Interviewer: The target is human Cadherin-23: HFFDTYLLISEDTPVGSSVTQLLAQDMDNDPLVFGVSGEEASRFFAVEPDTGVVWLRQPLDRETKSEFTVEFSVSDHQGVITRKVNIQVGDVNDNAPTF

The starting antibody Fv, numbered sequentially along each chain, is: VH: EVQLVESGGGLVQPGGSLRLSCAASGFTFRIFYMNWVRQAPGKGLEWVGEIKSKALGYTTHYAESVKGRFTISRDDSKNSLYLQMNSLKTEDTAVYYCARIIRAGEIELGDKPLKEPWGQGTTVTVSS VL: DIVMTQTPLSLSVTPGQPASISCKSSQSLLSYNGKTGLNWVLQKPGQSPQRLIYEASNRDSGVPDRFSGSGSGTDFTLKISRVEAEDVGVYYCMQSLGPPTFGQGTKLEIK

A model of the two together, with the target as the first chain:
Amino acid sequence: HFFDTYLLISEDTPVGSSVTQLLAQDMDNDPLVFGVSGEEASRFFAVEPDTGVVWLRQPLDRETKSEFTVEFSVSDHQGVITRKVNIQVGDVNDNAPTF
Amino acid sequence: EVQLVESGGGLVQPGGSLRLSCAASGFTFRIFYMNWVRQAPGKGLEWVGEIKSKALGYTTHYAESVKGRFTISRDDSKNSLYLQMNSLKTEDTAVYYCARIIRAGEIELGDKPLKEPWGQGTTVTVSS
Amino acid sequence: DIVMTQTPLSLSVTPGQPASISCKSSQSLLSYNGKTGLNWVLQKPGQSPQRLIYEASNRDSGVPDRFSGSGSGTDFTLKISRVEAEDVGVYYCMQSLGPPTFGQGTKLEIK
Repeated sequence: HFFDTYLLISEDTPVGSSVTQLLAQDMDNDPLVFGVSGEEASRFFAVEPDTGVVWLRQPLDRETKSEFTVEFSVSDHQGVITRKVNIQVGDVNDNAPTF
Repeated sequence: EVQLVESGGGLVQPGGSLRLSCAASGFTFRIFYMNWVRQAPGKGLEWVGEIKSKALGYTTHYAESVKGRFTISRDDSKNSLYLQMNSLKTEDTAVYYCARIIRAGEIELGDKPLKEPWGQGTTVTVSS
Repeated sequence: DIVMTQTPLSLSVTPGQPASISCKSSQSLLSYNGKTGLNWVLQKPGQSPQRLIYEASNRDSGVPDRFSGSGSGTDFTLKISRVEAEDVGVYYCMQSLGPPTFGQGTKLEIK
């Protein structure tokens, strides 16, 4: 079977907010380098390369763009693993958990 | 091979202190949240607390039963997790596990699910 | 804190028969990435806990297909289609949406 990965975030999410954490396969080797590819994706989302934390760089506007297809990556000395994530922009009351 | 090994358990009097350690190997320790979970004799599992990664400021959270008495810390250069337990009570008697628990909001890269290892546990007995 | 409630707390099953364990959470376990933060953990006698099911319904590596998880929102079920002697132990539901919390555990025994 195939699992699509998506992330729902509110259009009111403040710039600079952490929106998710990338995790890598169980590997012994350091360093791991996390990233995001694509000009549009990079305008909106940043990845801290040594930790995998993803944060929002620009405000979201559901009327302008309600979803993104974003390719996240992790690399080491041996190769690169990528995953495409569908990021959906929702209303303030959409199903995002509160902490 | 992903592995967690706890140490530092022992017998201590009420009001005393004890420091537990957890040695991690086989994975990139610095990017993961780490957790302590305990199990009193004959009882179920009880989460004790968590510590986040460096990028998230090593922020900690604790169960209400241990707040103000227990402190979790980590040393990413030694792949080690610590639990400092102060003002110990008899109800703190338990086997203490360290565990790597993946949060639902995190995104795993790769084809296979990450393992969630638990250590073998270290026993703390608080008794006079 | 998210409270996890399991039923039954004890279960005695004839080998080859099915078993079912219910878990309810005090709030929805649906994460903002669409994943459900519900896990099933087994502690066999004398062993450390180990994960069986993640994201409510996905079997972990090496878990036999007689184990299945289902449910959504706040109501979840673990089923064992045919209980075997090696399945004895205590089963916990655990939420990982926030700081983890556990149900009380369900002790499974062979009768």

Every structure and binding effect here is predicted, not measured.

Heavy L114 rests against target L23, A24 and Q25. How do you rate heavy L114→V?

Designer: Harmful, most likely. The mutant has no reliable modelled placement; valine may be too short to cover that patch.

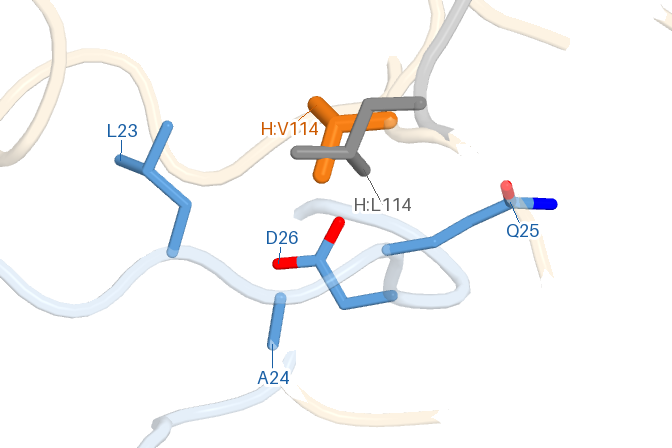
Heavy L114→V near target L23, A24 and Q25, with the old side chain gray, the new orange and the target blue. Throughout, dashed lines are the polar contacts of just the one model drawn; the discussion ignores those that don't recur across predictions.

Interviewer: Heavy I102 touches target L23, heavy E108's backbone bonds to target R83, and light Y32 covers target L7, L8, A96 and P97. Would heavy I102→L, heavy E108→R and light Y32→R together help or hurt?

Designer: Neither, really, in the prediction. Heavy L102 only grazes target L23 and heavy R108 keeps the backbone bond. Light R32 packs less but hydrogen-bonds to target L8 and V19, so gains may offset losses.

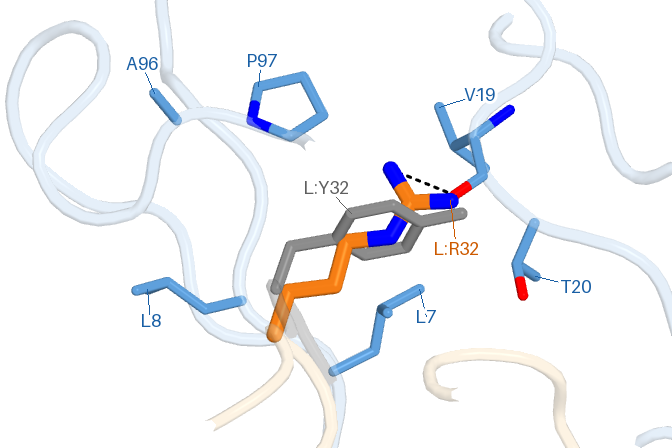
Light Y32→R near target L7, L8, V19 and P97.

Interviewer: Heavy F32 leans on target L23; light S31 has no steady contact. Is binding better or worse after heavy F32→D with light S31→V?

Designer: Worse, apparently, with no dependable computed pose. Putting a charge beside a leucine is the likelier culprit, though neither mutation is isolated.

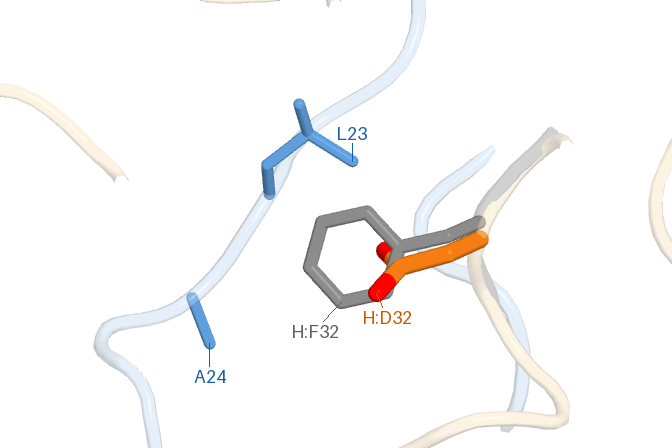
Heavy F32→D, laid onto the parent's pose, near target L23 and A24.

Interviewer: Does light S31→M, at that same CDR-L1 position, enhance binding?

Designer: Yes, it enhances predicted binding and becomes the parent sequence. Methionine reaches target P97, probably adding useful nonpolar contact, and light L30's backbone bonds to target N95.

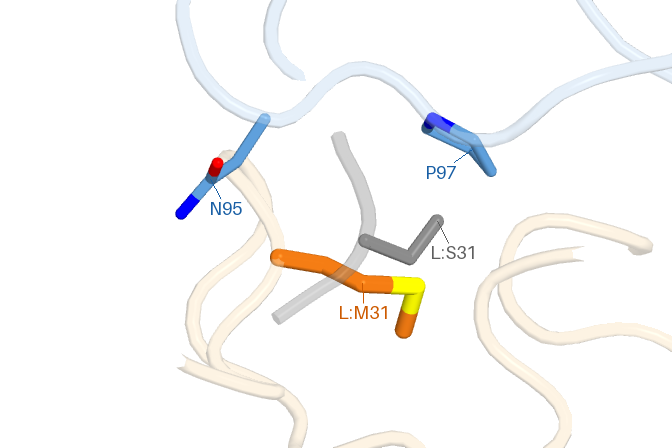
Light S31→M near target N95 and P97.

Interviewer: Heavy L109, in CDR-H3, sits among target L22, F34, S73 and V74, with backbone bonds to target L23 and Q25. How do you rate heavy L109→F?

Designer: Most likely harmful. The ring adds contacts including target F72 and I81, while heavy I107 shifts from target T20 to F72. More contact need not mean better fit; the ring may crowd this site.

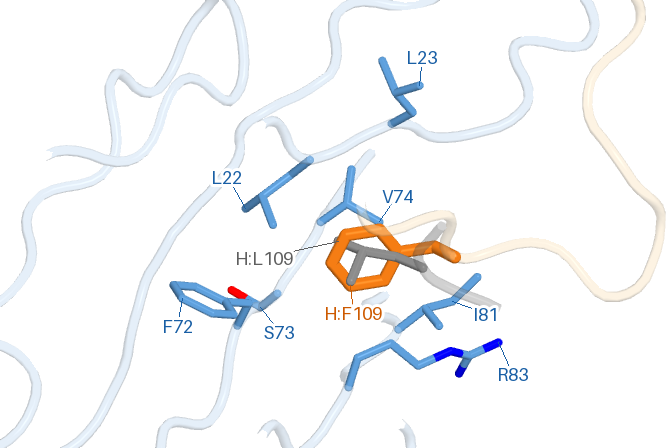
Heavy L109→F near target L22, F72, V74 and I81.

Interviewer: Light Y32 now touches target L8. Would light Y32→S help or hurt?

Designer: Neither, as modelled. Serine still touches that leucine, suggesting the ring is dispensable.

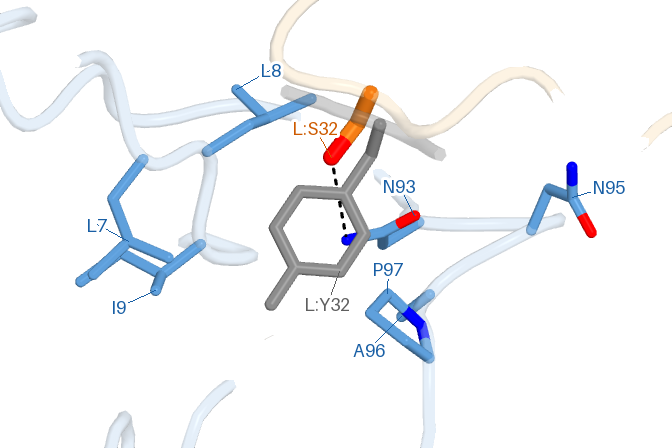
Light Y32→S near target L7, L8 and A96.

Interviewer: Heavy S53, in CDR-H2, grazes target Q21, and light G34 has no steady partner. Better or worse after heavy S53→V with light G34→K?

Designer: Far better, by prediction, and both enter the parent sequence. The valine meets target T51, heavy A55 reaches target E48, and heavy I31's backbone bonds to target Q21. The lysine finds no steady contact, so improved CDR-H2 packing is plausible, but I cannot separate their contributions.

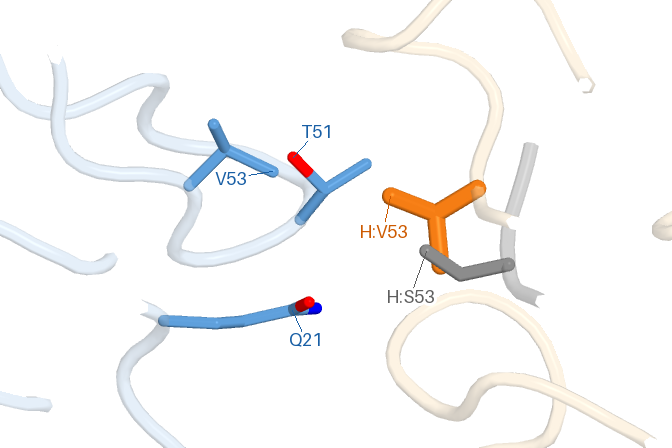
Heavy S53→V near target Q21, T51 and V53.

Interviewer: Heavy Y33 lies against target F99. Does heavy Y33→W enhance binding?

Designer: No, predicted binding is about the same. Tryptophan keeps that contact and hydrogen-bonds to target Q21, but heavy K52 and R103 lose contacts with target F99 and T98, perhaps cancelling the gain.

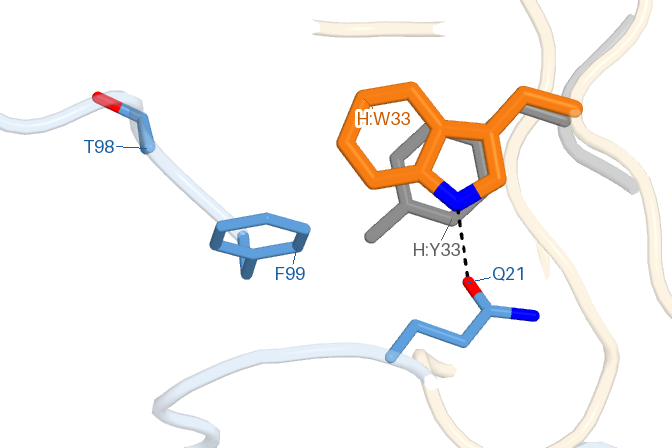
Heavy Y33→W near target Q21, T98 and F99.

Interviewer: Heavy G110's backbone bonds to target R83. Rate heavy G110→D together with heavy Y33→R.

Designer: Neutral, most likely. Aspartate trades that bond for contact with target Q25, and arginine only brushes target T98 and F99. Gains elsewhere, such as heavy I107 reaching target T5, may compensate.

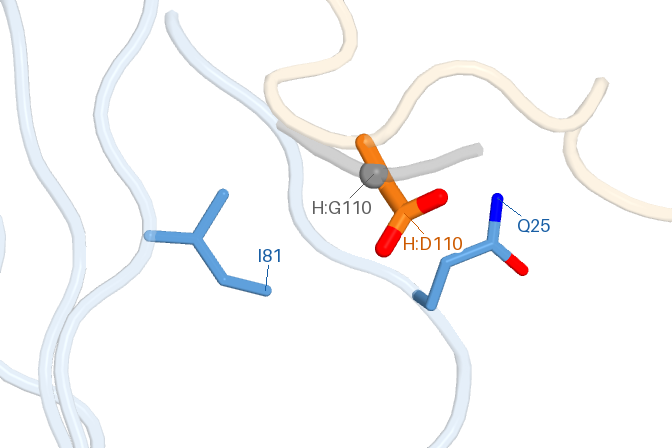
Heavy G110→D near target Q25 and I81.

Interviewer: Heavy T28 touches target L32, heavy I31 contacts target L23, A24, F34 and T51, and heavy L109 occupies its nonpolar site. Would heavy T28→Y, I31→Y and L109→W help or hurt?

Designer: Hurt, badly, according to the prediction, and no convincing pose emerges. Three larger aromatics probably overfill the interface, though none can be blamed alone.

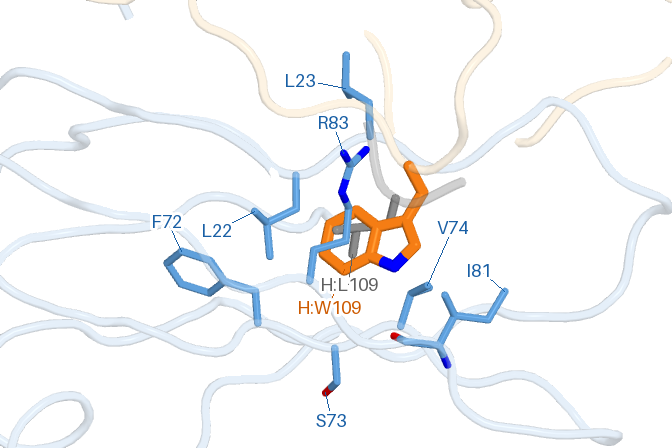
Heavy L109→W near target L22, F72, V74 and R83.

Interviewer: Heavy V53 rests on target T51. Better or worse after heavy V53→I?

Designer: Worse, as computed. Isoleucine also reaches target V53, but heavy I31 loses target A24 and light L30 loses its bond to target N95. The extra carbon may nudge the antibody out of position.

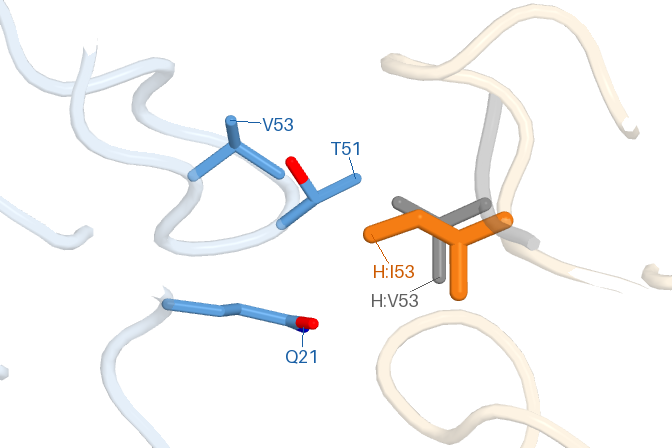
Heavy V53→I near target Q21, T51 and V53.

Interviewer: Light L97, in CDR-L3, touches target P97 and pairs backbones with target T98. Does light L97→M enhance binding?

Designer: No, expected binding is essentially unaltered. Methionine keeps both interactions and adds target N95; the two nonpolar side chains seem interchangeable here.

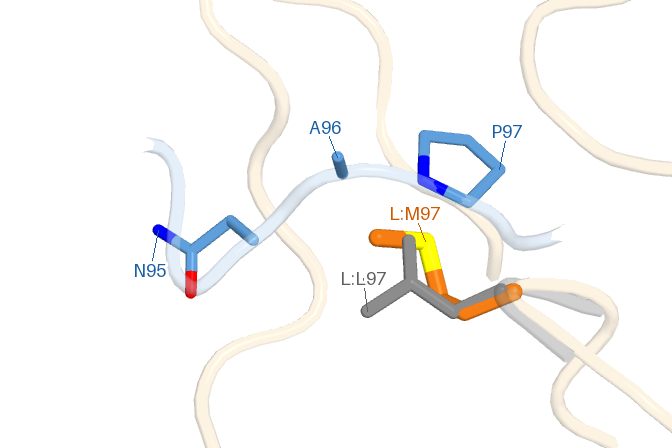
Light L97→M near target N95, A96 and P97.

Interviewer: Heavy E106 lies against target L23 and F99. How do you rate heavy E106→M?

Designer: Beneficial, most likely, and it joins the parent sequence. Methionine keeps both contacts and adds target Q21. Leucine and phenylalanine presumably prefer a nonpolar neighbour to a carboxylate, which is costly to strip of water.

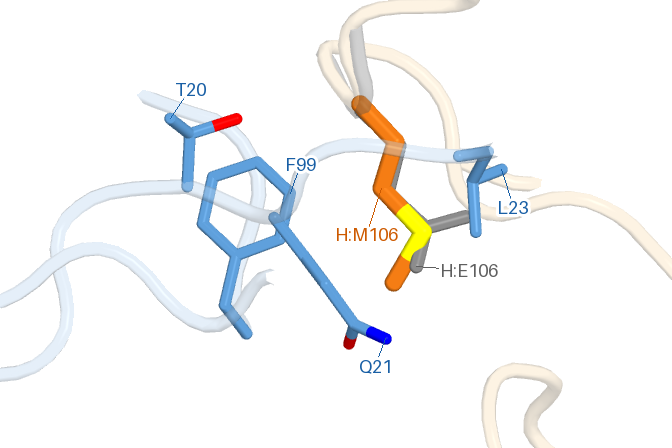
Heavy E106→M near target Q21, L23 and F99.

Interviewer: Heavy R30 forms a salt bridge with target D30. Heavy I107 contacts target T20, L22, F72 and V85 and, like heavy L109, pairs backbones with target L23. Would heavy R30→N, I107→W and L109→Y help or hurt?

Designer: Hurt, by a large predicted margin, leaving no trustworthy pose. Bulky rings may disrupt the backbone pairing, and asparagine cannot keep the salt bridge; their separate effects are unknown.

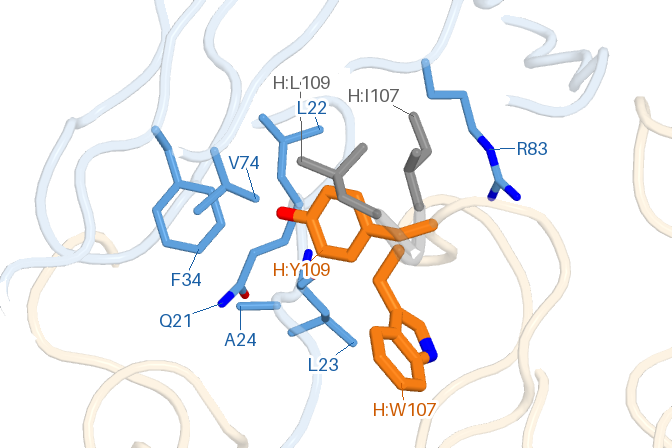
Heavy I107→W and L109→Y, laid onto the parent's pose, near target L22, L23, F34 and V74.

Interviewer: Heavy Y33 now grazes target Q21 and F99, light M31 touches target P97, and light Y32 contacts target Y6, L8 and Q88. Better or worse after heavy Y33→W, light M31→S and light Y32→N?

Designer: Better, in the prediction, so all three enter the parent sequence. Asparagine hydrogen-bonds to target L8's backbone through both its own backbone and its side chain. Tryptophan bonds to target Q21 and rests on target F99, while serine only skims target N95 and P97. Tryptophan alone looks neutral in an earlier parent, so asparagine may matter, but the credit belongs to the combination.

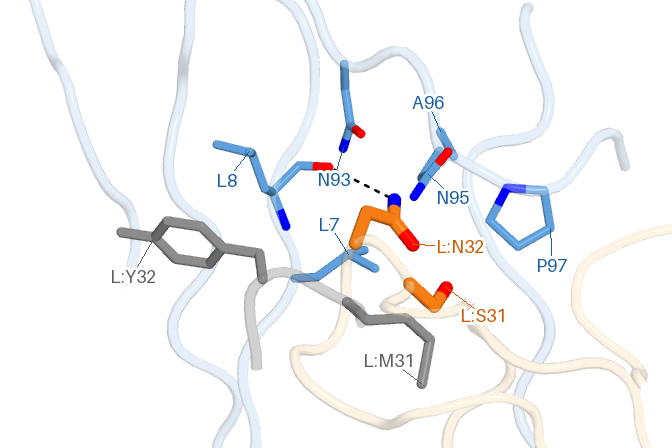
Light Y32→N and M31→S, with the old binder laid onto the new pose, near target L8, A96 and P97.

Interviewer: Heavy F27 brushes target D26, M27 and D28, heavy G105's backbone bonds to target T20, and light K34 now touches target Y6. Does combining heavy F27→Y, heavy G105→M and light K34→Q enhance binding?

Designer: No, modelled binding stays similar. Tyrosine remains peripheral and glutamine still meets target Y6. Heavy M105 keeps the bond and reaches target P97 and F99, but heavy M106 loses the latter, suggesting a mere exchange.

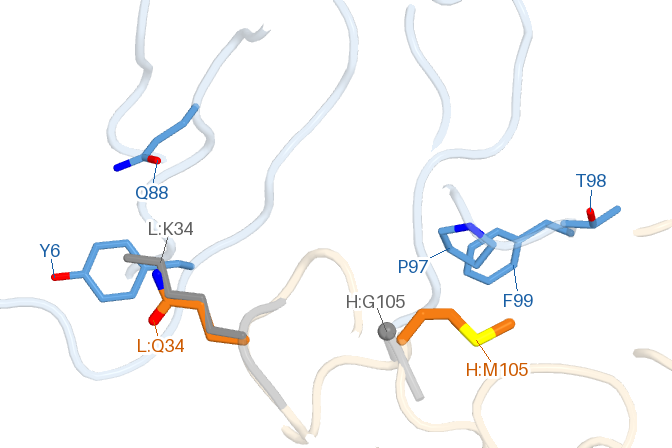
Heavy G105→M and light K34→Q near target Y6, P97 and F99.

Interviewer: Which mutant ranks best overall?

Designer: The one carrying heavy Y33→W, S53→V and E106→M with light Y32→N and G34→K, light position 31 being serine again. It has a confidently modelled interface and is predicted to bind far better than the start.

Its sequence is: VH: EVQLVESGGGLVQPGGSLRLSCAASGFTFRIFWMNWVRQAPGKGLEWVGEIKVKALGYTTHYAESVKGRFTISRDDSKNSLYLQMNSLKTEDTAVYYCARIIRAGMIELGDKPLKEPWGQGTTVTVSS VL: DIVMTQTPLSLSVTPGQPASISCKSSQSLLSNNKKTGLNWVLQKPGQSPQRLIYEASNRDSGVPDRFSGSGSGTDFTLKISRVEAEDVGVYYCMQSLGPPTFGQGTKLEIK

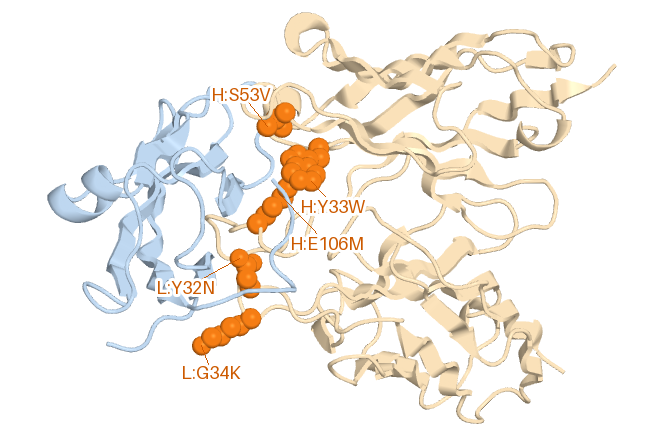
The final complex, with the target pale blue, the binder pale orange and side chains that differ from the start as orange spheres.

Interviewer: What does this target want from a binder?

Designer: The predictions favor a CDR-H3 that pairs backbones with target Q21 and L23, using medium aliphatic side chains at heavy 107 and 109. They favor nonpolar cover for target L23 from heavy F32, I102, M106 and L114. The best combinations also place valine at heavy 53 against target T51, tryptophan at heavy 33 by target Q21 and F99, and asparagine at light 32 along target L8, although those last two positions tolerate alternatives.

They disfavor shortening heavy L114, enlarging heavy V53 and putting aromatics at heavy 109. With less certainty, since the mutations come in groups, they also disfavor a charge at heavy 32 and bulky rings at heavy 28, 31 and 107.